# A minibinder for an ArsR/SmtB metalloregulator

A phenylalanine near the start of the target chain offers its aromatic ring to two helices of a 73-residue minibinder. The target is a metalloregulator ArsR/SmtB family transcription factor from Pseudomonadota. All structures and shifts in binding described here are computational predictions, not experimental observations.

Target sequence: MDRVVFFKCLADATRLRILNLLLCKGELCVCDLMTATQESQPKISRHLALLRTHQILLDERRGQWVYYRLNPDLPPWAELILAQLKPSQDALSTDDLARLDNTCSVNC

Starting binder: HLSPKEIEELEIADSFSYVMAYVYALKQKAKGKIVSEAEFEKKKEELKQLAKDVYENGGSLLDAINASRKFVQ

Here is the predicted structure of the unmutated complex.
């Protein structure tokens, strides 16, 4: 993993929100991320494609839907940075998480 | 003059400082404090300078990460 590429992939507010949500939930689909962030599908899909292309995320098709998760094989220095993005469980009441939990759906 | 490696490390400092300033804002929100745009920019510049200082003293990216973790606590 190229360090410059990694930090450039993370240095975006929408991508950091996506990564925070995945750290808290494990795996999510595009519609979950749209609901949580209130961003459009084209915007979310472009960010997911960037993160997947650089192997920060993995995708898996389950029926009609594609689910995304953090790549478990990231180097230790990258995992150290990503761990900093996860708030303590007492602080999981961010607006993004609240929107997702209030409309919780696993049928993307 | 800077080597290609030193130029790369300075380019990382810009993106690194943004990411760690975002971490700072998350940690402050968990404590009940909302970080203003001005405070965010100030913290970002402090983290950028921290990373540059680490590199100029011969430190690595890991050294900059460890230093910033204490700085954003």
């Amino acid at each position: 993993m190229d360090r410059v590429v990694f930090f450039k992939c993370l240095a975006d507010a929408t991508r950091l929100r996506i990564l925070n949500l995945l750290l808290c939930k494990g795996e999510l689909c595009v519609c979950d991320l749209m609901t949580a962030t209130q961003e459009s599908q084209p915007k979310i899909s472009r960010h997911l494609a960037l993160l997947r292309t650089h192997q920060i995320l993995l995708d898996e098709r389950r029926g009609q839907w594609v689910y995304y998760r953090l790549n478990p094989d990231l180097p230790p220095w990258a995992e150290l940075i990503l761990a900093q993005l996860k708030p303590s469980q007492d602080a999981l009441s961010t607006d993004d998480l609240a929107r997702l939990d209030n409309t919780c759906s696993v049928n993307c | 003059h800077l080597s290609p490696k030193e130029i790369e490390e300075l380019e990382i400092a810009d993106s690194f400082s943004y990411v760690m300033a975002y971490v700072y804002a998350l940690k402050q929100k968990a404590k009940g404090k909302i970080v203003s745009e001005a405070e965010f920019e100030k913290k970002k510049e402090e983290l950028k300078q921290l990373a540059k200082d680490v590199y100029e003293n011969g430190g690595s990216l890991l050294d900059a990460i460890n230093a910033s973790r204490k700085f954003v606590q």

That phenylalanine, target Phe7, meets binder Ile12, Ser15 and Phe16 on helix 1 and Leu61 on helix 3. Helix 1 continues across target Leu10, Ala11, Leu16 and Leu85, while helix 3 covers target Leu80, Ile81 and Gln84. Each trial changes the binder, starting from the running best, and is judged against it.

## The far end of helix 1 and its neighbours

Trial 1. Binder Tyr22 lies against target Leu16 and Leu85, and binder Lys27 grazes target Gln84. What do Y22F and K27R do?

Result: A large predicted gain, and both changes are kept. Phe22 retains both leucines and adds target Arg17, while Arg27 hydrogen-bonds to Gln84, including its backbone. Binder Ala30 also forms a backbone hydrogen bond with target Leu92. A less polar ring may suit the leucines, and arginine offers more hydrogen-bond donors than lysine.

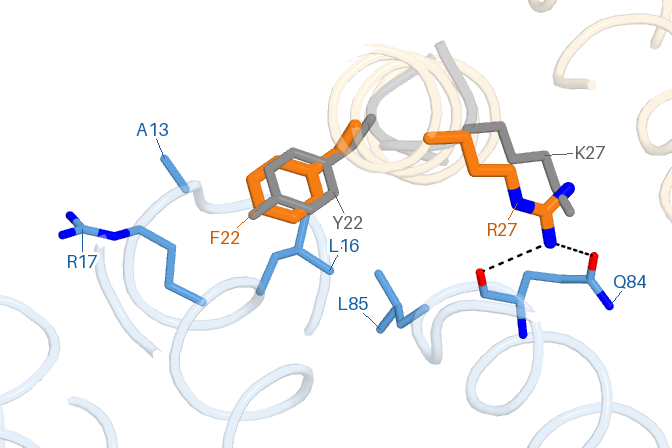
Y22F and K27R near target Leu16, Arg17, Gln84 and Leu85, with old side chains gray, new ones orange and target residues blue. Each close-up shows one of several predicted models, with close polar atoms joined by dashes; the text follows the consensus of the predictions, so the two can differ.

Trial 2. Binder Leu26 touches target Asn20 and Leu85, next to Arg27 and its bonds to target Gln84. How do L26S and R27Y fare?

Result: The predicted loss is large, so the running best stands. Ser26 meets target Ala91 and Leu92 instead, and Tyr27 rests on target Pro87. The hydrogen bonds to Gln84 and Leu92 disappear, and the new contacts apparently cannot replace them.

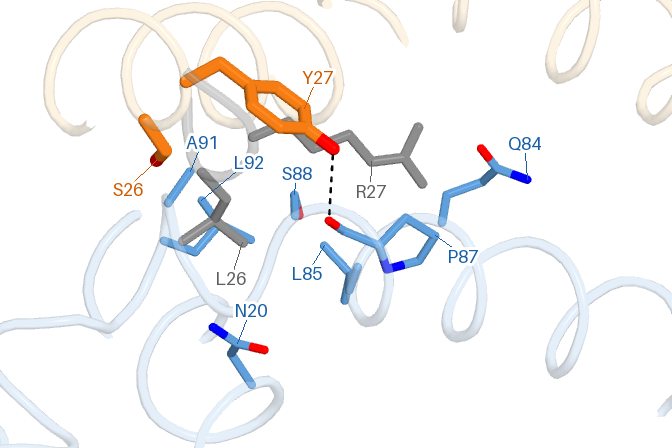
L26S and R27Y with target Asn20, Gln84, Leu85, Pro87 and Leu92.

Trial 3. Binder Val23 sits against target Gln84 and Leu85, while Leu62 on helix 3 only brushes target Leu80. What follows from V23T and L62Y?

Result: A predicted loss, and neither is kept. Thr23 has the same partners, and Tyr62 contacts target Trp77 and Leu80, hydrogen-bonding to the Trp77 backbone. However, binder Phe22 and Leu26 both leave Leu85, suggesting that looser packing along helix 1 outweighs the additions.

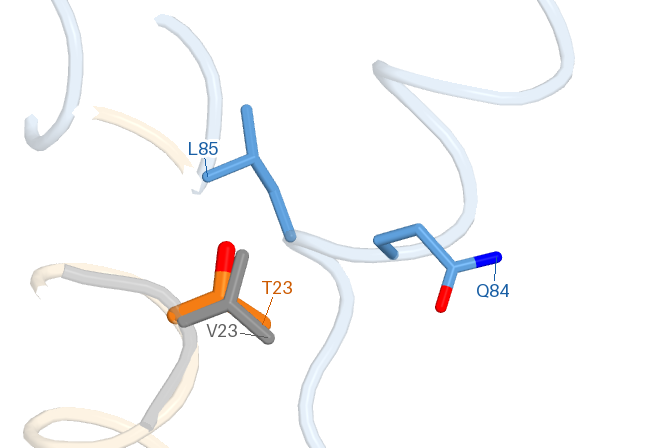
V23T beside target Gln84 and Leu85.

Trial 4. Binder Phe22 contacts target Leu16, Arg17 and Leu85. What if F22Y alone restores its hydroxyl?

Result: Phe22 stays, since the reversal brings a predicted loss. Tyr22 holds the leucines but loses Arg17, and the backbone bond between binder Ala30 and target Leu92 goes. This isolates a contribution from Phe22 to the first trial, perhaps because a hydroxyl is awkward to accommodate on this greasy patch.

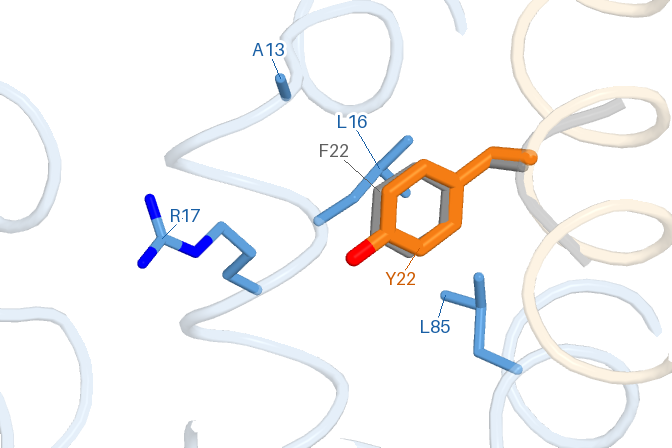
F22Y among target Ala13, Leu16, Arg17 and Leu85.

Trial 5. Binder Arg27 hydrogen-bonds to target Gln84, and binder Lys31 scarcely reaches target Leu92. What comes of R27Q and K31I?

Result: The pair is dropped after a large predicted loss. Gln27 finds no stable partner, Ile31 remains marginal, and binder Glu11 loses its salt bridge to target Lys8. Glutamine may be too short to reach Gln84, though the two changes are not separated.

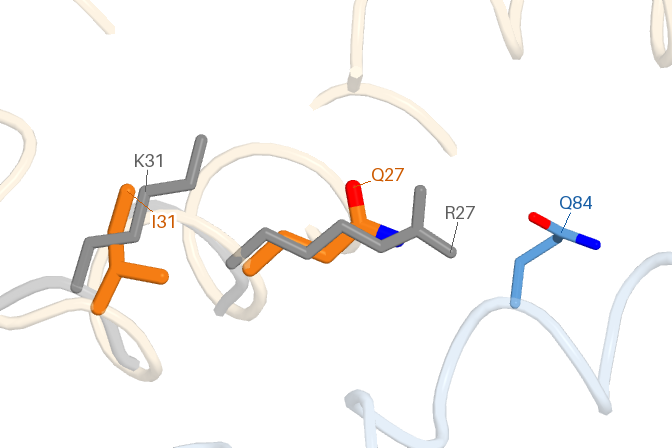
R27Q and K31I with target Gln84.

## The hydrophobic centre

Trial 6. Binder Val19, midway along helix 1, touches target Leu10 and Ala11, while Arg69 on helix 3 skims target Leu80 and Gln84. What do V19I and R69L bring?

Result: A predicted gain, making this the running best. Ile19 also reaches target Phe7, Leu69 settles against Leu80 and Gln84, and binder Glu8 forms a salt bridge with target Arg3, although the bridge to target Lys8 is lost. Fuller hydrophobic packing probably helps, but neither change can be credited alone.

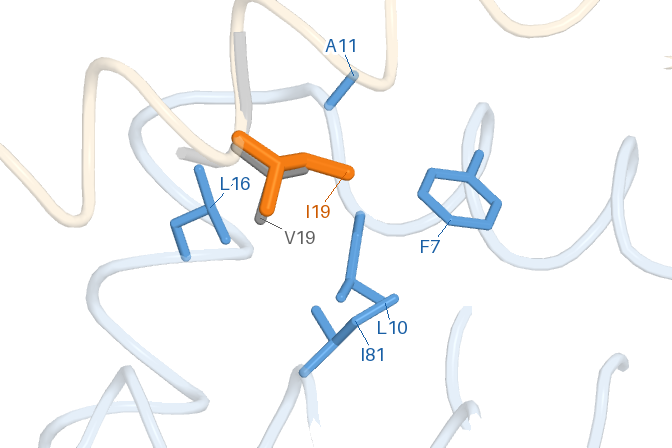
V19I among target Phe7, Leu10 and Ala11.

Trial 7. Binder Ser15 flanks target Phe7, and binder Phe22 covers target Leu16 and Leu85. How does the design respond to S15A and F22Y?

Result: With a large predicted loss, so both are discarded. Each new side chain keeps its partners, but binder Glu8 leaves target Arg3 and approaches the like-charged target Asp2. Tyr22 is already disfavored in trial 4; the local contacts do not explain the size of this loss.

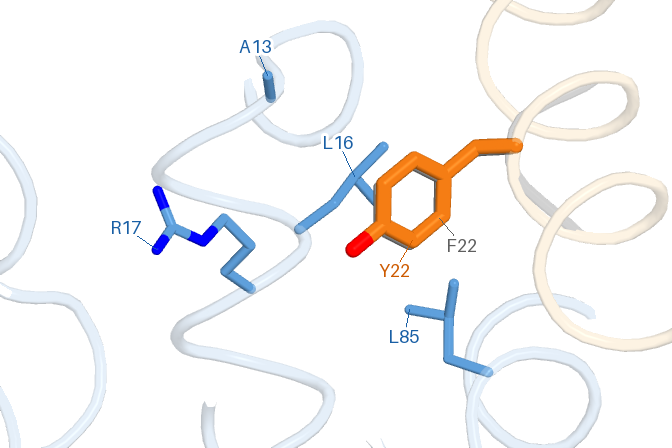
F22Y beside target Leu16, Arg17 and Leu85.

Trial 8. Binder Phe16 and Ile19 both touch target Phe7, and Ile19 also meets target Leu10 and Ala11. What happens with F16H and I19A?

Result: A large predicted loss leaves the running best in place. The variant cannot be placed reliably on the target, so its contacts are unknown. A more polar ring and a much smaller side chain plausibly remove too much hydrophobic surface.

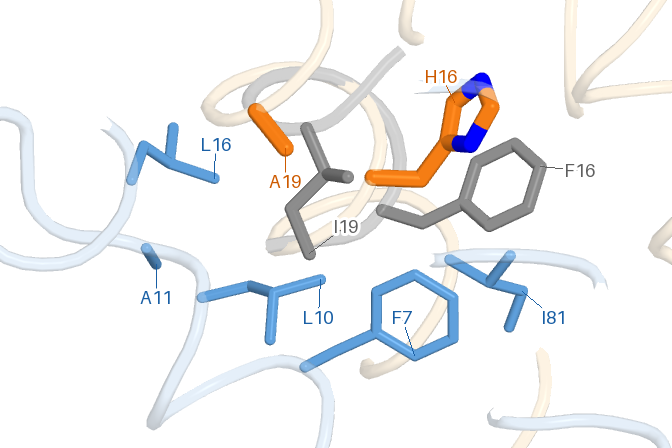
F16H and I19A with target Phe7, Leu10 and Ala11.

Trial 9. What if I19Y puts an aromatic ring where binder Ile19 meets target Phe7, Leu10 and Ala11?

Result: Ile19 is retained, as the predicted loss is large. Tyr19 keeps Leu10 and reaches target Leu16, Ile81 and Leu85, hydrogen-bonding to the Ile81 backbone. Yet it abandons Phe7 and Ala11, and binder Ile65 loses target Leu80. The ring may be too bulky for both helices to seat properly.

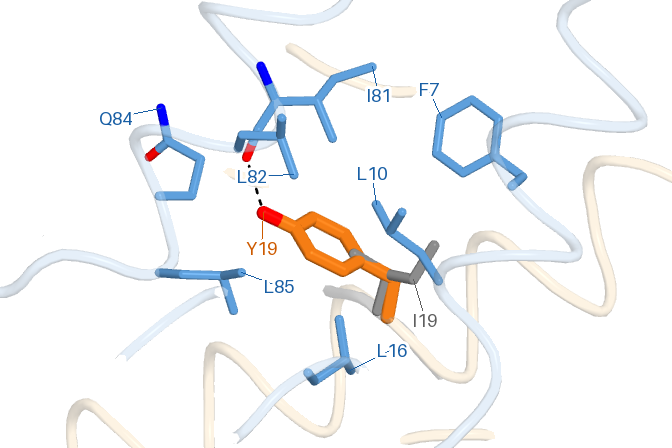
I19Y among target Phe7, Leu10, Leu16, Ile81 and Leu85.

## The flanks and helix 3

Trial 10. Early in helix 1, Glu8 pairs with target Arg3. Binder Tyr18 covers target Ala11, Asp12 and Leu16 and hydrogen-bonds to the target's Ala13 backbone. What is the effect of E8W and Y18V?

Result: A large predicted loss, and neither goes forward. Trp8 has no lasting contact, and Val18 retains only Ala11. The missing salt bridge, hydrogen bond and ring packing could all contribute.

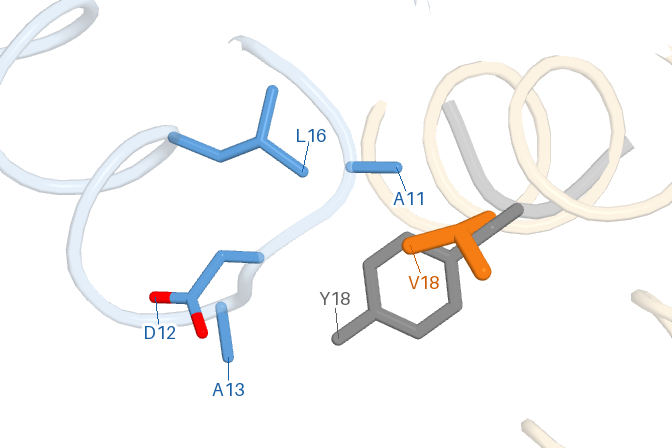
Y18V beside target Ala11, Asp12, Ala13 and Leu16.

Trial 11. Binder Leu62 hardly meets target Leu80, whereas binder Leu69 lies against it and target Gln84. How do L62W and L69T compare?

Result: They give a predicted loss and are set aside. Trp62 spreads over target Pro76, Trp77 and Leu80, but Thr69 keeps only Gln84. As in trial 3, a ring at position 62 adds contacts without a net benefit, perhaps because it comes with a polar replacement elsewhere.

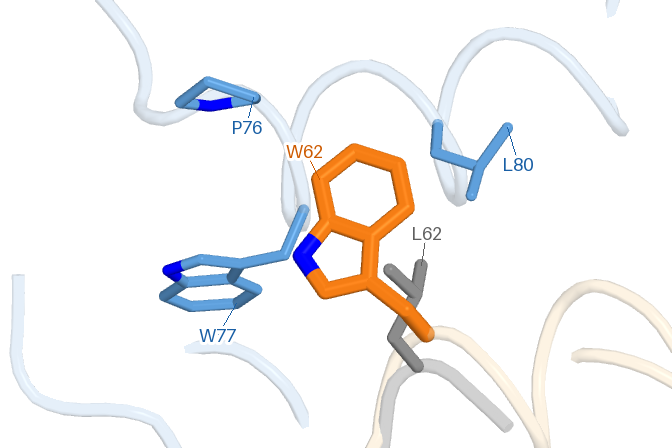
L62W with target Pro76, Trp77 and Leu80.

Trial 12. Binder Glu8 bridges to target Arg3, and Ile65 on helix 3 rests on target Leu80 and Ile81. Where do E8W and I65Q lead?

Result: To a large predicted loss, so the running best holds. Trp8 touches target Arg3 and Val4 but cannot form a salt bridge, and Gln65 loses Leu80. An amide likely suits this nonpolar patch poorly, although Trp8 may share the blame.

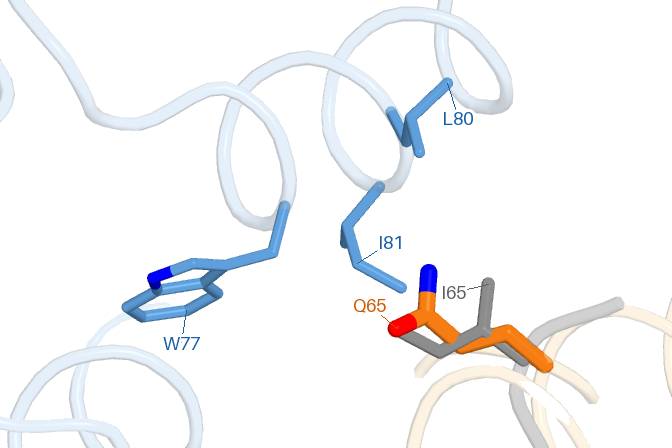
I65Q near target Trp77, Leu80 and Ile81.

## Around target Phe7

Trial 13. Binder Phe16 leans on target Phe7, and binder Arg27 hydrogen-bonds to target Gln84. What do F16L and R27V do together?

Result: Predicted binding is essentially unchanged, and the pair is not adopted. Leu16 keeps Phe7, while Val27 trades the hydrogen bond for contact with target Pro87. Both changes could be neutral, or their effects could cancel.

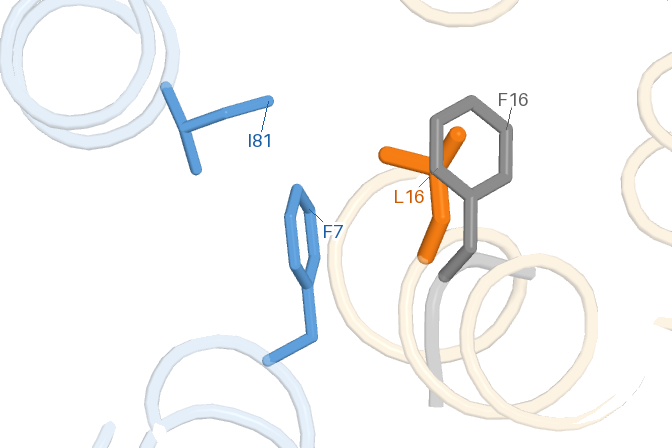
F16L beside target Phe7 and Ile81.

Trial 14. Starting from those same contacts with target Phe7 and Gln84, how do F16Y and R27D fare?

Result: A large predicted loss rules the pair out. Tyr16 touches target Phe7 and Ile81, but Asp27 loses Gln84 and merely grazes target Ser88. The salt bridge to target Arg3 also breaks. A hydroxyl among nonpolar residues and a short acid replacing arginine are both plausible costs.

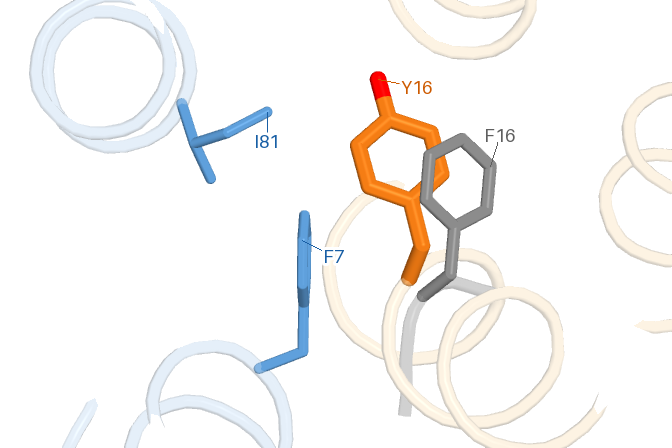
F16Y beside target Phe7 and Ile81.

Trial 15. What does F16L do alone, replacing the binder ring that touches target Phe7?

Result: It gives a predicted gain and joins the running best. Leu16 still contacts Phe7, binder Glu11 regains its salt bridge to target Lys8, and binder Phe22 again meets target Arg17. The smaller side chain may let helix 1 settle better. By inference, R27V offsets this benefit in trial 13.

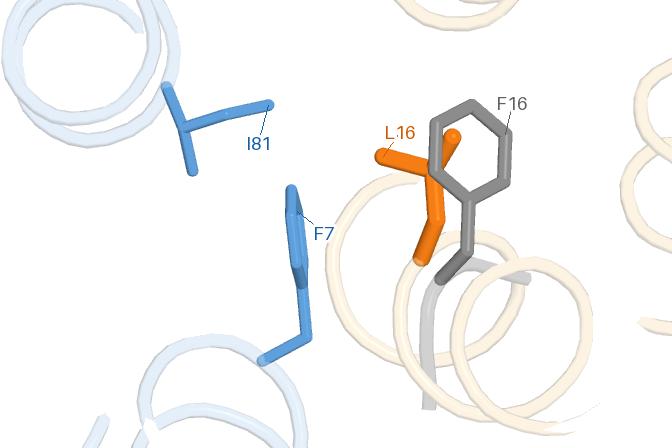
F16L with target Phe7 and Ile81.

Trial 16. Binder Ile19 contacts target Phe7, Leu10 and Ala11, and binder Leu61 contacts target Arg3, Phe7 and Trp77. What follows from I19E and L61M?

Result: The predicted loss is large, and neither change is kept. No reliable binding arrangement emerges. Burying a charge in the hydrophobic centre is the likelier cause, since methionine is a fairly conservative substitute for leucine.

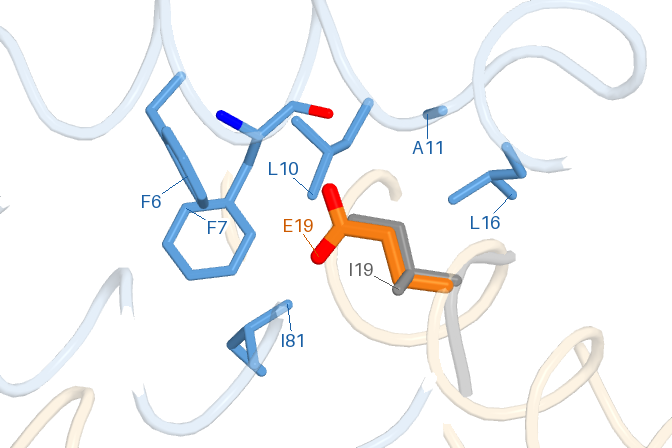
I19E, laid onto the earlier design's pose, near target Phe7, Leu10 and Ala11.

Trial 17. Binder Leu16 and Ile19 share target Phe7, with Ile19 also on target Leu10 and Ala11. What do L16M and I19V bring?

Result: Little predicted difference, so the running best remains. Met16 holds Phe7, Val19 keeps only Leu10, and binder Ser15 picks up target Lys8. Moderately sized nonpolar residues seem tolerated here, though one change may be compensating for the other.

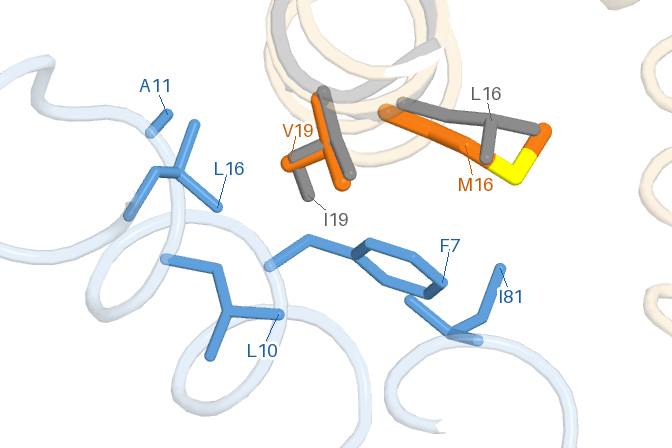
L16M and I19V among target Phe7, Leu10 and Ala11.

## The whole interface

The best design overall comes from trial 15. It carries F16L, V19I, Y22F, K27R and R69L, and shows a large predicted gain over the start, with a confidently modelled interface.

Final binder: HLSPKEIEELEIADSLSYIMAFVYALRQKAKGKIVSEAEFEKKKEELKQLAKDVYENGGSLLDAINASLKFVQ

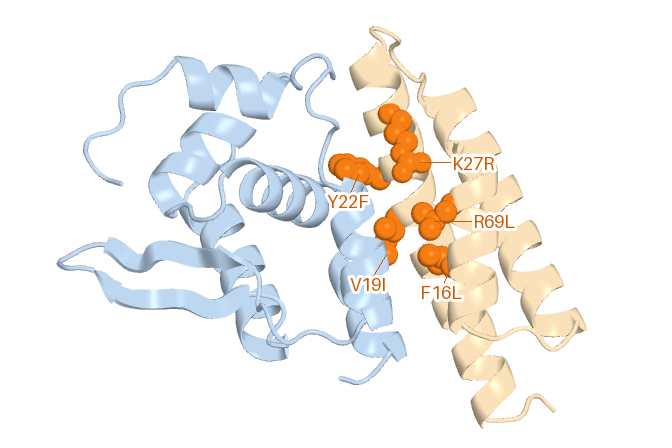
The final complex, with the target pale blue, the binder pale orange and side chains that differ from the start as orange spheres.

The predictions favor a closely fitted hydrophobic centre around target Phe7, with leucine at binder position 16 and a medium aliphatic residue such as isoleucine at 19, supported by binder Ile12 and Leu61. At position 22, phenylalanine is preferred to tyrosine against target Leu16 and Leu85. Paired changes also suggest keeping binder Tyr18 and nonpolar side chains at 23, 26, 65 and 69.

At the edges, the predictions favor binder Arg27 bonding to target Gln84 and, less certainly, binder Glu8 and Glu11 pairing with target Arg3 and Lys8. They argue against tyrosine at 19, and probably against tiny or charged residues there and polar rings at 16. Added bulk is best avoided wherever its new contacts come at the expense of existing packing.